The binder covers a patch of a Streptomyces NUDIX hydrolase where loops present tyrosine, proline and leucine side chains among arginines and glutamates. It is a 70-residue minibinder with three helices and an acidic N-terminal stretch.

Target: MSHADTSPLAPPPIRIGGLGLIQDPVGRILMVRPTYTNPKGLFQLPGGGAGEGEPDWEAAVREVREETGLLVTPRRLLVKDWMPPRLHRAAGLNFVYDCGTAPAGTPITLPPGEPPELDKYRWIAPADLDLHCAGYQALRVRAALHARETGTLAELKRGLPIYTAA

Starting binder: DDDDDDDFDFDDQDDLFEDADLDFDDLAIVLEQLAKNLQRAKNAGNRKAIRKIRRYIRRTLRLMAALLEQ

All structures and outcomes here are computed, and none has been checked by experiment. Each round edits the incumbent, the best binder so far, and is compared with it.

## Round 1

Binder Asp15 forms salt bridges with target Arg15 and Arg89, and binder Asn46 hydrogen-bonds to the backbone of target Glu114. After Asp15Lys and Asn46Ser, does binding go down?

Prediction: Yes, it goes down. Both new side chains only graze the target, the binder shifts, and its Glu18 leaves target Arg86 and Arg89. Positive charge near arginines or the lost hydrogen bond could be responsible.

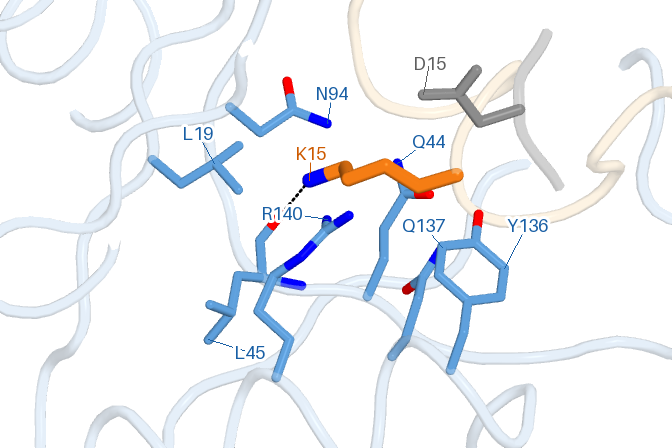
Asp15Lys near target Gln44, Tyr136 and Arg140, with the old side chain gray, the new one orange and target residues blue. Only one of the repeated predictions is pictured each time, with dashes for its possible hydrogen bonds; the description keeps to bonds found in a majority of the models.

## Round 2

Binder Asp15 retains its salt bridges, while Arg62 brushes target His88. Do Asp15Val and Arg62Met reduce binding?

Prediction: No, binding holds. Val15 lies against target Asn38 and Met62 against His88, perhaps offsetting the lost charge pairs. The incumbent stays.

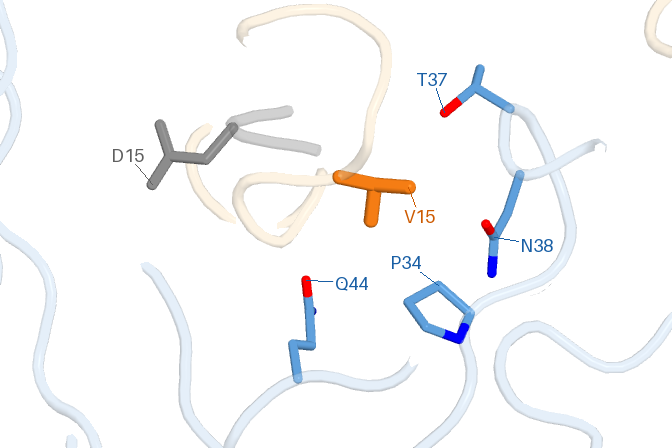
Asp15Val near target Pro34, Thr37 and Asn38.

## Round 3

Besides pairing with arginines, binder Asp15 rests on target Met83 and Tyr136. Does Asp15Ala alone improve binding?

Prediction: No, it stays about the same. Ala15 hardly reaches target Tyr136. The salt bridges seem dispensable, possibly because exposed charges are nearly as well served by water.

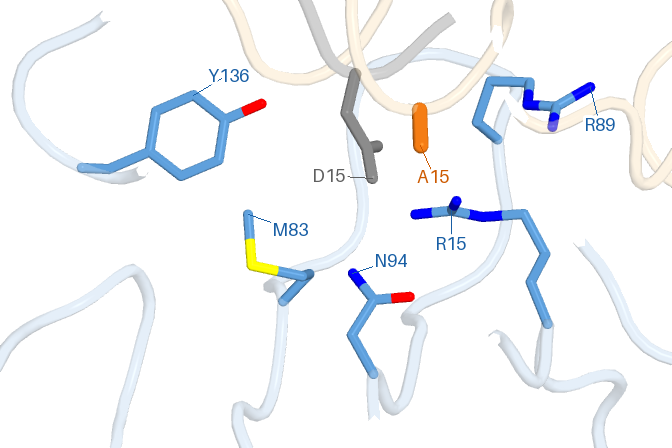
Asp15Ala near target Arg15, Arg89 and Tyr136.

## Round 4

Binder Glu18 contacts target Arg86 and pairs with Arg89, while binder Asn37 rests on target Pro115. Are Glu18Leu and Asn37Phe together beneficial, detrimental or neutral?

Prediction: Beneficial, and both carry forward. Leu18 only skims target Thr37, but Phe37 packs against Thr35, Tyr36 and Pro115. An aromatic ring plausibly suits those tyrosine and proline rings better than an amide does, though neither edit is tested alone.

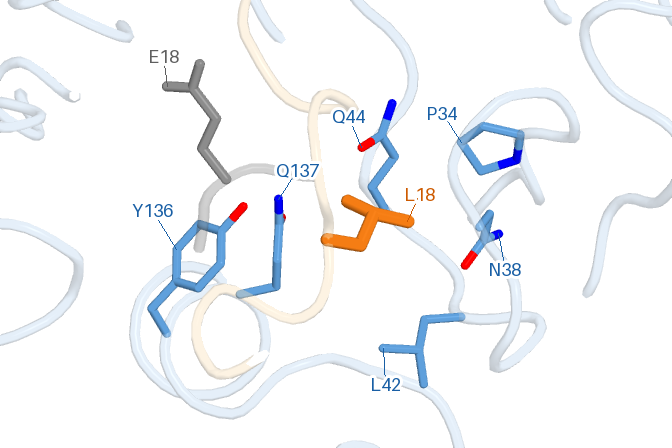
Glu18Leu near target Pro34, Asn38 and Gln44.

## Round 5

In the new incumbent, loop residue Leu22 has no lasting target contact. Does binding drop after Leu22Tyr?

Prediction: No, it rises, and the edit is kept. Tyr22 hydrogen-bonds to the backbone of target Thr37, and its own backbone bonds to Arg86. Binder Gln33 also gains a bond to the backbone of target Thr35. A longer side chain with a polar tip may help seat the binder on this loop.

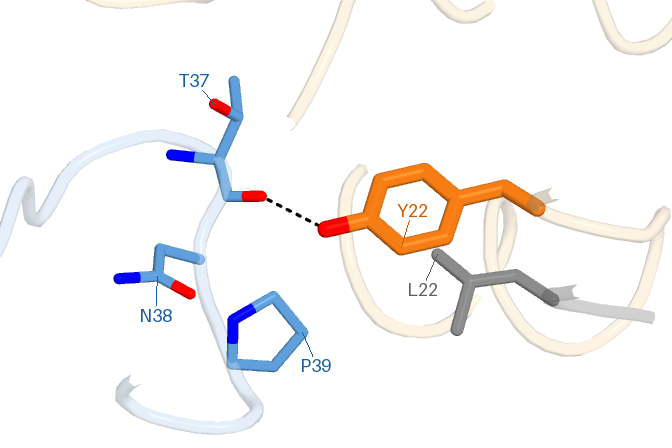
Leu22Tyr beside target Thr37, Asn38 and Pro39.

## Round 6

In helix 2, binder Gln33 hydrogen-bonds to the backbone of target Thr35 and Tyr36, and binder Leu34 sits against target Tyr36 and Thr37. Do Gln33Ile and Leu34Tyr weaken binding?

Prediction: Yes, by a large margin. Ile33 touches target Pro39 but cannot make those bonds, while Tyr34 keeps leucine's partners. The binder shifts and its Tyr22 loses its bond to target Thr37. The missing amide, the added bulk or both may unseat the helix.

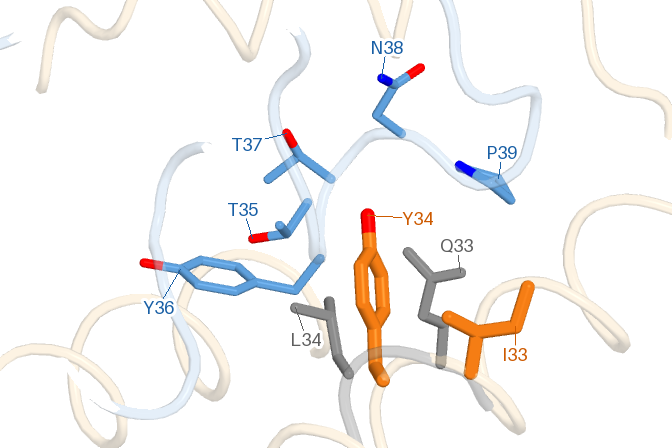
Gln33Ile and Leu34Tyr along target Thr35 to Pro39.

## Round 7

Phe10, in the binder's N-terminal stretch, lies against target Glu52. Does Phe10Leu make binding better?

Prediction: No, it is much the same. Leu10 finds no regular partner, which suggests the ring's contact adds little.

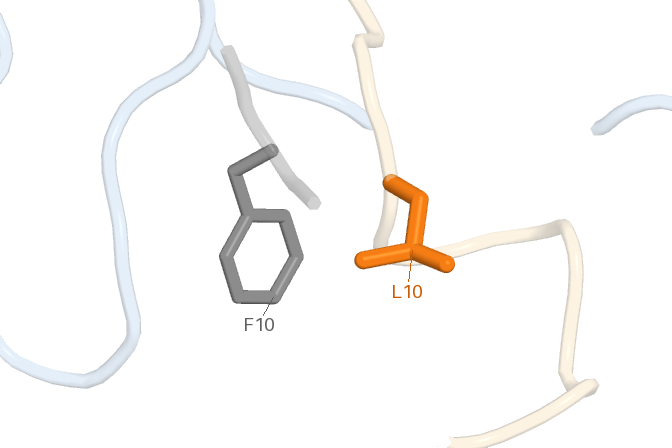
Phe10Leu, with no target residue near enough to draw.

## Round 8

Binder Tyr22 bonds to target Thr37 and Arg86, and terminal Gln70 grazes target Leu87. Which label fits Tyr22Gln with Gln70Met: beneficial, detrimental or neutral?

Prediction: Neutral, so Tyr22 stays. Gln22 rests on target Arg86, and Met70 has no settled contact. Binder Asp19 trades a salt bridge with target Arg15 for one with Arg158. Tyrosine's particular bonds therefore look replaceable.

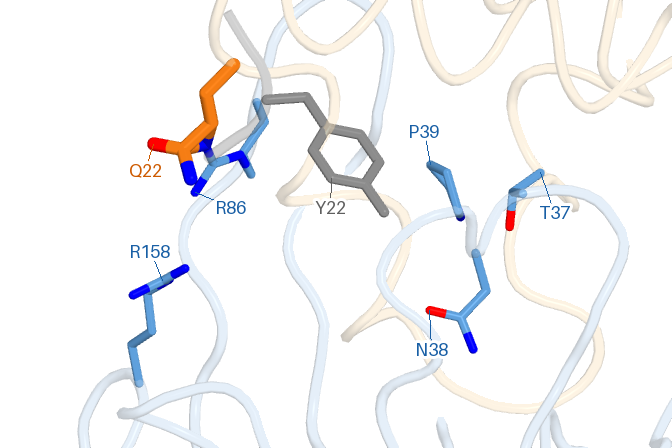
Tyr22Gln near target Thr37, Arg86 and Arg158.

## Round 9

Binder Asp21 pairs with target Arg158, and Ile53 in helix 3 packs against target Tyr36. After Asp21Ser and Ile53Phe, does binding fall?

Prediction: Yes, it falls steeply. Ser21 scarcely reaches Arg158, while Phe53 touches Tyr36 and Pro115. The binder moves, and its Gln33 loses its bonds to the target backbone. Both crowding by the ring and the lost salt bridge are plausible causes.

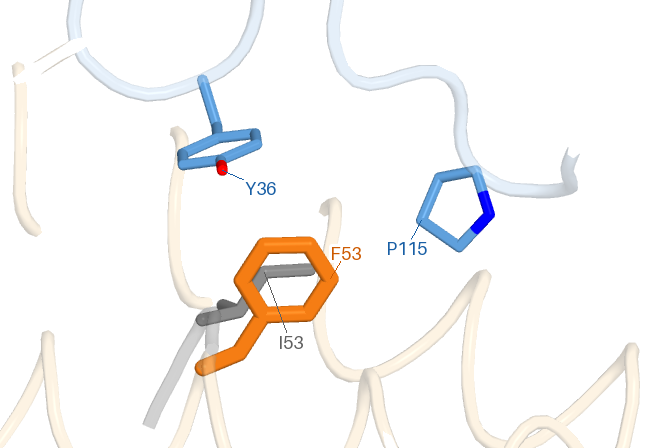
Ile53Phe beside target Tyr36 and Pro115.

## Round 10

Neither Asp12 in binder helix 1 nor Arg59 in helix 3 holds a steady target contact. Do Asp12Ser and Arg59Leu reduce binding?

Prediction: No, they increase it, and both join the incumbent. Ser12 hydrogen-bonds to target Glu67 and, through its backbone, to Gln44, while Leu59 brushes His88. Binder Gln13 gains contacts with target Pro34, Tyr36 and Glu117. Removing an acid near glutamates, or an arginine near arginines, may ease repulsion; the credit cannot be divided.

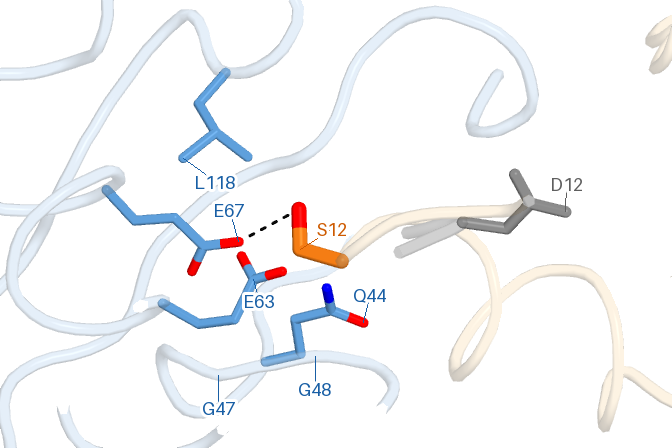
Asp12Ser near target Gln44, Glu63 and Glu67.

## Round 11

Binder Phe10 and Asp14 both lack lasting contacts in this incumbent. Do Phe10Tyr and Asp14Ala strengthen binding?

Prediction: No, it stays about level. Tyr10 packs against target Arg15 and Gly49, with a backbone-to-backbone bond to the glycine, while Ala14 remains free. Losses elsewhere, including binder Asp15's salt bridge to target Arg140, may cancel any gain.

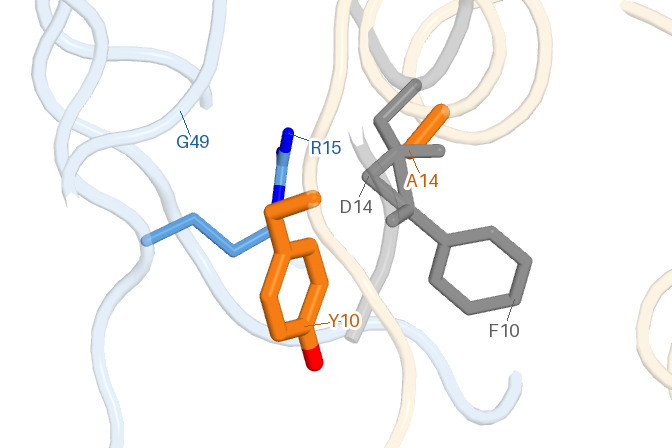
Phe10Tyr and Asp14Ala, with target Arg15 and Gly49.

## Round 12

Binder Phe10 is still without a partner. Is Phe10Tyr alone beneficial, detrimental or neutral?

Prediction: Neutral. Tyr10 again meets target Arg15, but the Gly49 bond does not recur, hinting that this end of the binder is loosely placed.

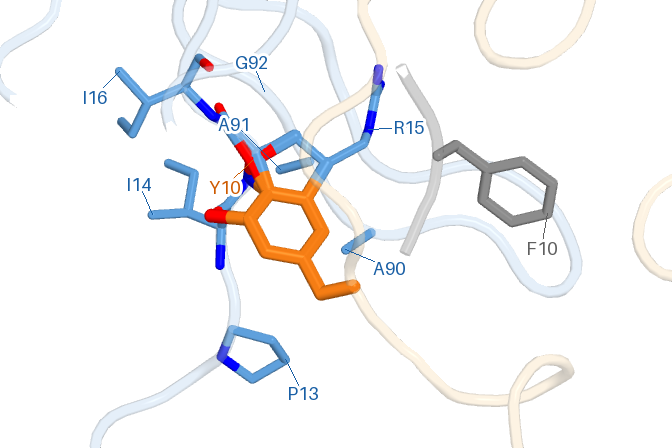
Phe10Tyr near target Pro13, Ile14 and Arg15.

## Round 13

Binder Asp9 has no stable contact with the target. Does binding go down after Asp9Ala?

Prediction: No, it stays level. Ala9 is equally unengaged, so this charge probably sits too far out to matter.

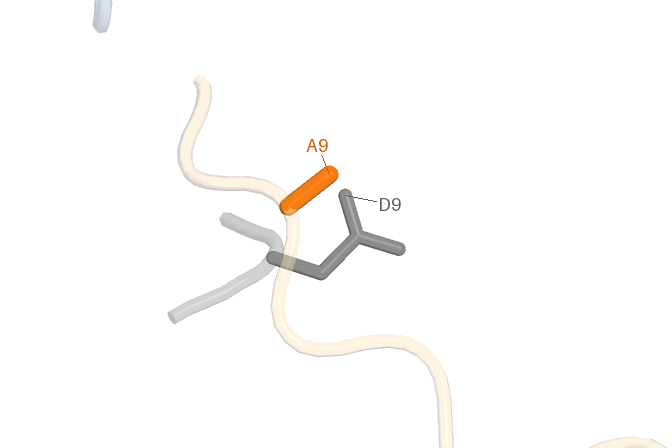
Asp9Ala, with no target residue close enough to show.

## Round 14

In helix 3, binder Ala49 grazes target Tyr36 and Pro115, and Ile53 rests on that tyrosine. Do Ala49Val and Ile53Phe reduce binding?

Prediction: Yes, they reduce it. Val49 skims target Glu114, and Phe53 again reaches Tyr36 and Pro115. As in round 9, binder Gln33 loses its bonds to the target backbone. The repetition suggests Phe53 disturbs the fit around target Tyr36, although it is never tested alone.

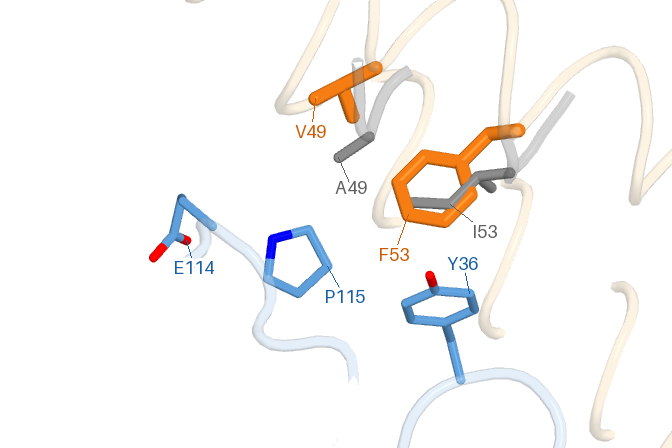
Ile53Phe and Ala49Val near target Tyr36, Glu114 and Pro115.

## Round 15

Binder Phe8 and Phe10 both stay largely clear of the target. Do Phe8Asn and Phe10Tyr improve binding?

Prediction: No, it is essentially unchanged. Neither new residue settles on the target, further evidence that Tyr10's earlier contacts are incidental.

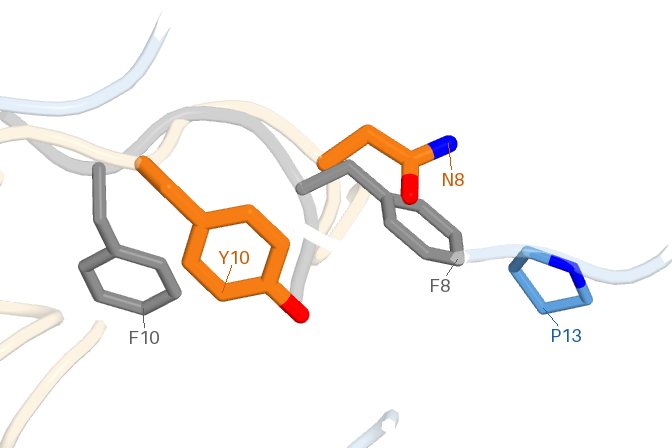
Phe10Tyr and Phe8Asn, with target Pro13.

## Round 16

Asp14 in binder helix 1 has no regular partner. How should Asp14Ala alone be labelled: beneficial, detrimental or neutral?

Prediction: Neutral. Ala14 finds no partner either. Binder Asp15 again loses its salt bridge to target Arg140, apparently at little cost.

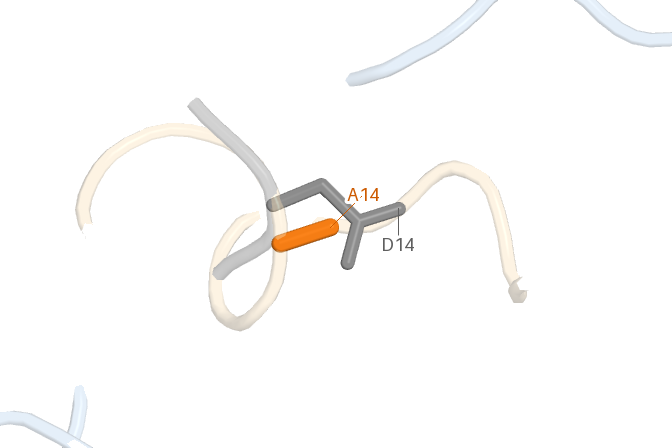
Asp14Ala, with no target residue within drawing range.

## Round 17

Binder Val30 lies against target Thr37 and Pro39, and binder Leu63 against target Leu87, His88 and Arg89. After Val30Ile and Leu63His, does binding decline?

Prediction: Yes, it declines. Ile30 keeps valine's partners. His63 hydrogen-bonds to target Arg86 and still touches Leu87, but leaves His88 and Arg89. A polar ring may cover this loop less well than leucine, though extra bulk at position 30 could also contribute.

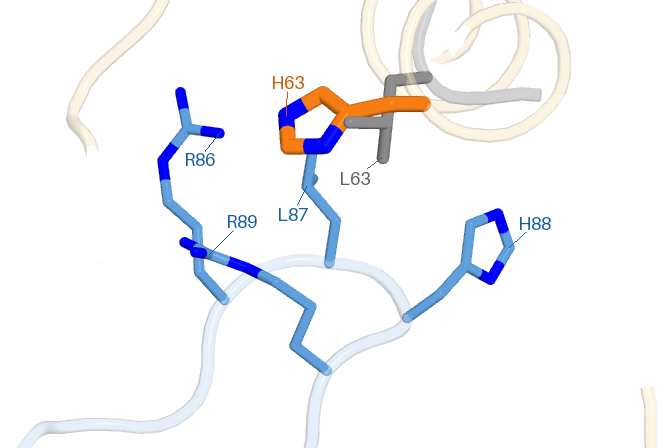
Leu63His beside target Arg86, Leu87, His88 and Arg89.

## Round 18

Binder Asp15 now hydrogen-bonds to target Asn94, bonds through its backbone to Tyr136 and pairs with Arg140. Does Asp15Ser weaken binding?

Prediction: No, binding holds. Ser15 only brushes Tyr136, and binder Ser12 loses its bonds to target Gln44 and Glu67. Position 15 again seems tolerant of small neutral residues, and Ser12's bonds may not explain the gain in round 10.

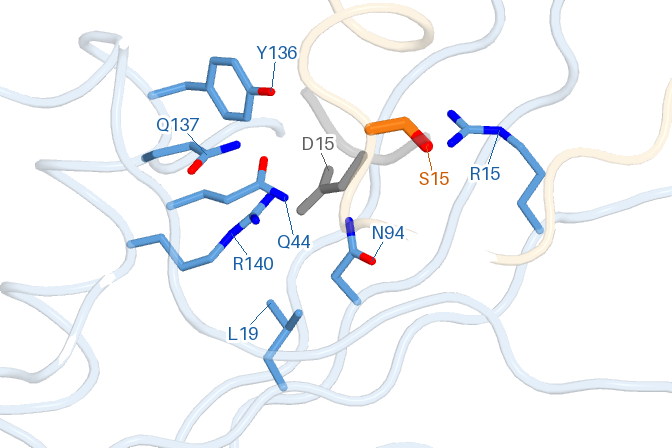
Asp15Ser near target Asn94, Tyr136 and Arg140.

## Round 19

Binder Asp14 remains unengaged, and Asp26 in helix 2 grazes target Lys40. Do Asp14Gln and Asp26Val make binding better?

Prediction: No, it stays about the same. Gln14 skims target Gln44 and Val26 skims Pro39. Binder Ser12 loses its bonds again, perhaps balanced by new contacts from helix 3 to target His88 and Arg89.

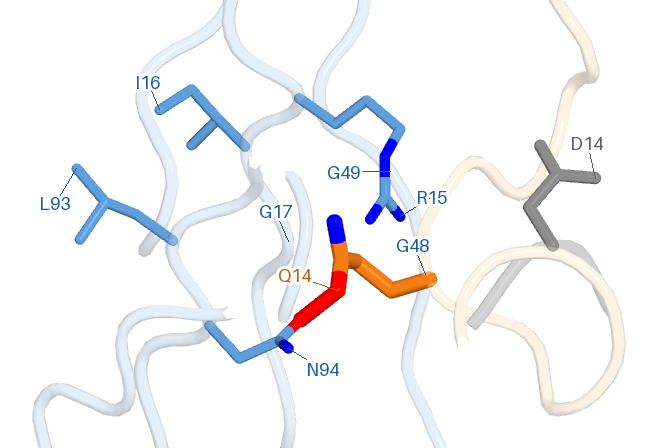
Asp14Gln near target Arg15, Gly48 and Asn94.

## What the target wants

The best design comes from round 10 and carries Asp12Ser, Glu18Leu, Leu22Tyr, Asn37Phe and Arg59Leu. It is predicted to bind far better than the starting binder, with a confidently modelled interface.

Final binder: DDDDDDDFDFDSQDDLFLDADYDFDDLAIVLEQLAKFLQRAKNAGNRKAIRKIRRYIRLTLRLMAALLEQ

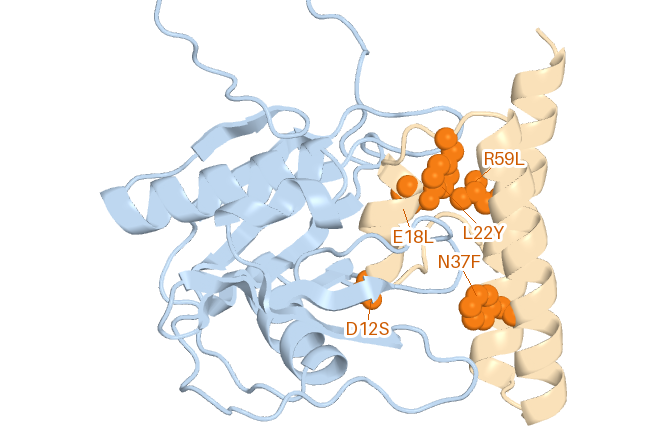
The final complex, with the target pale blue, the binder pale orange and side chains that differ from the start as orange spheres.

The predictions favor a close fit around the target loop from Thr35 to Pro39. Binder Gln33 supplies an amide for its backbone, Phe37 spans target Tyr36 and Pro115, and binder Val30, Leu34, Ile53 and Tyr56 provide nonpolar packing. At binder position 22, tyrosine is preferred to leucine, and glutamine appears to serve too.

Elsewhere they favor leucine at binder position 63 against target Leu87 to Arg89, and an acid at 21 facing target Arg86 and Arg158. Uncharged residues at binder positions 12, 18 and 59 belong to improving pairs. These preferences, like those at 33 and 37, rest on combined edits. Binder positions 8, 9, 10 and 14 are indifferent to the changes tried, and 15 accepts small neutral residues.

The models argue against added bulk near target Tyr36, especially phenylalanine at binder position 53, and against any change that breaks binder Gln33's hydrogen bonds, which are missing in both of the largest predicted losses. Lysine at binder position 15, histidine at 63 and removal of the binder's Asn46 amide also warrant caution, though each appears only alongside another edit.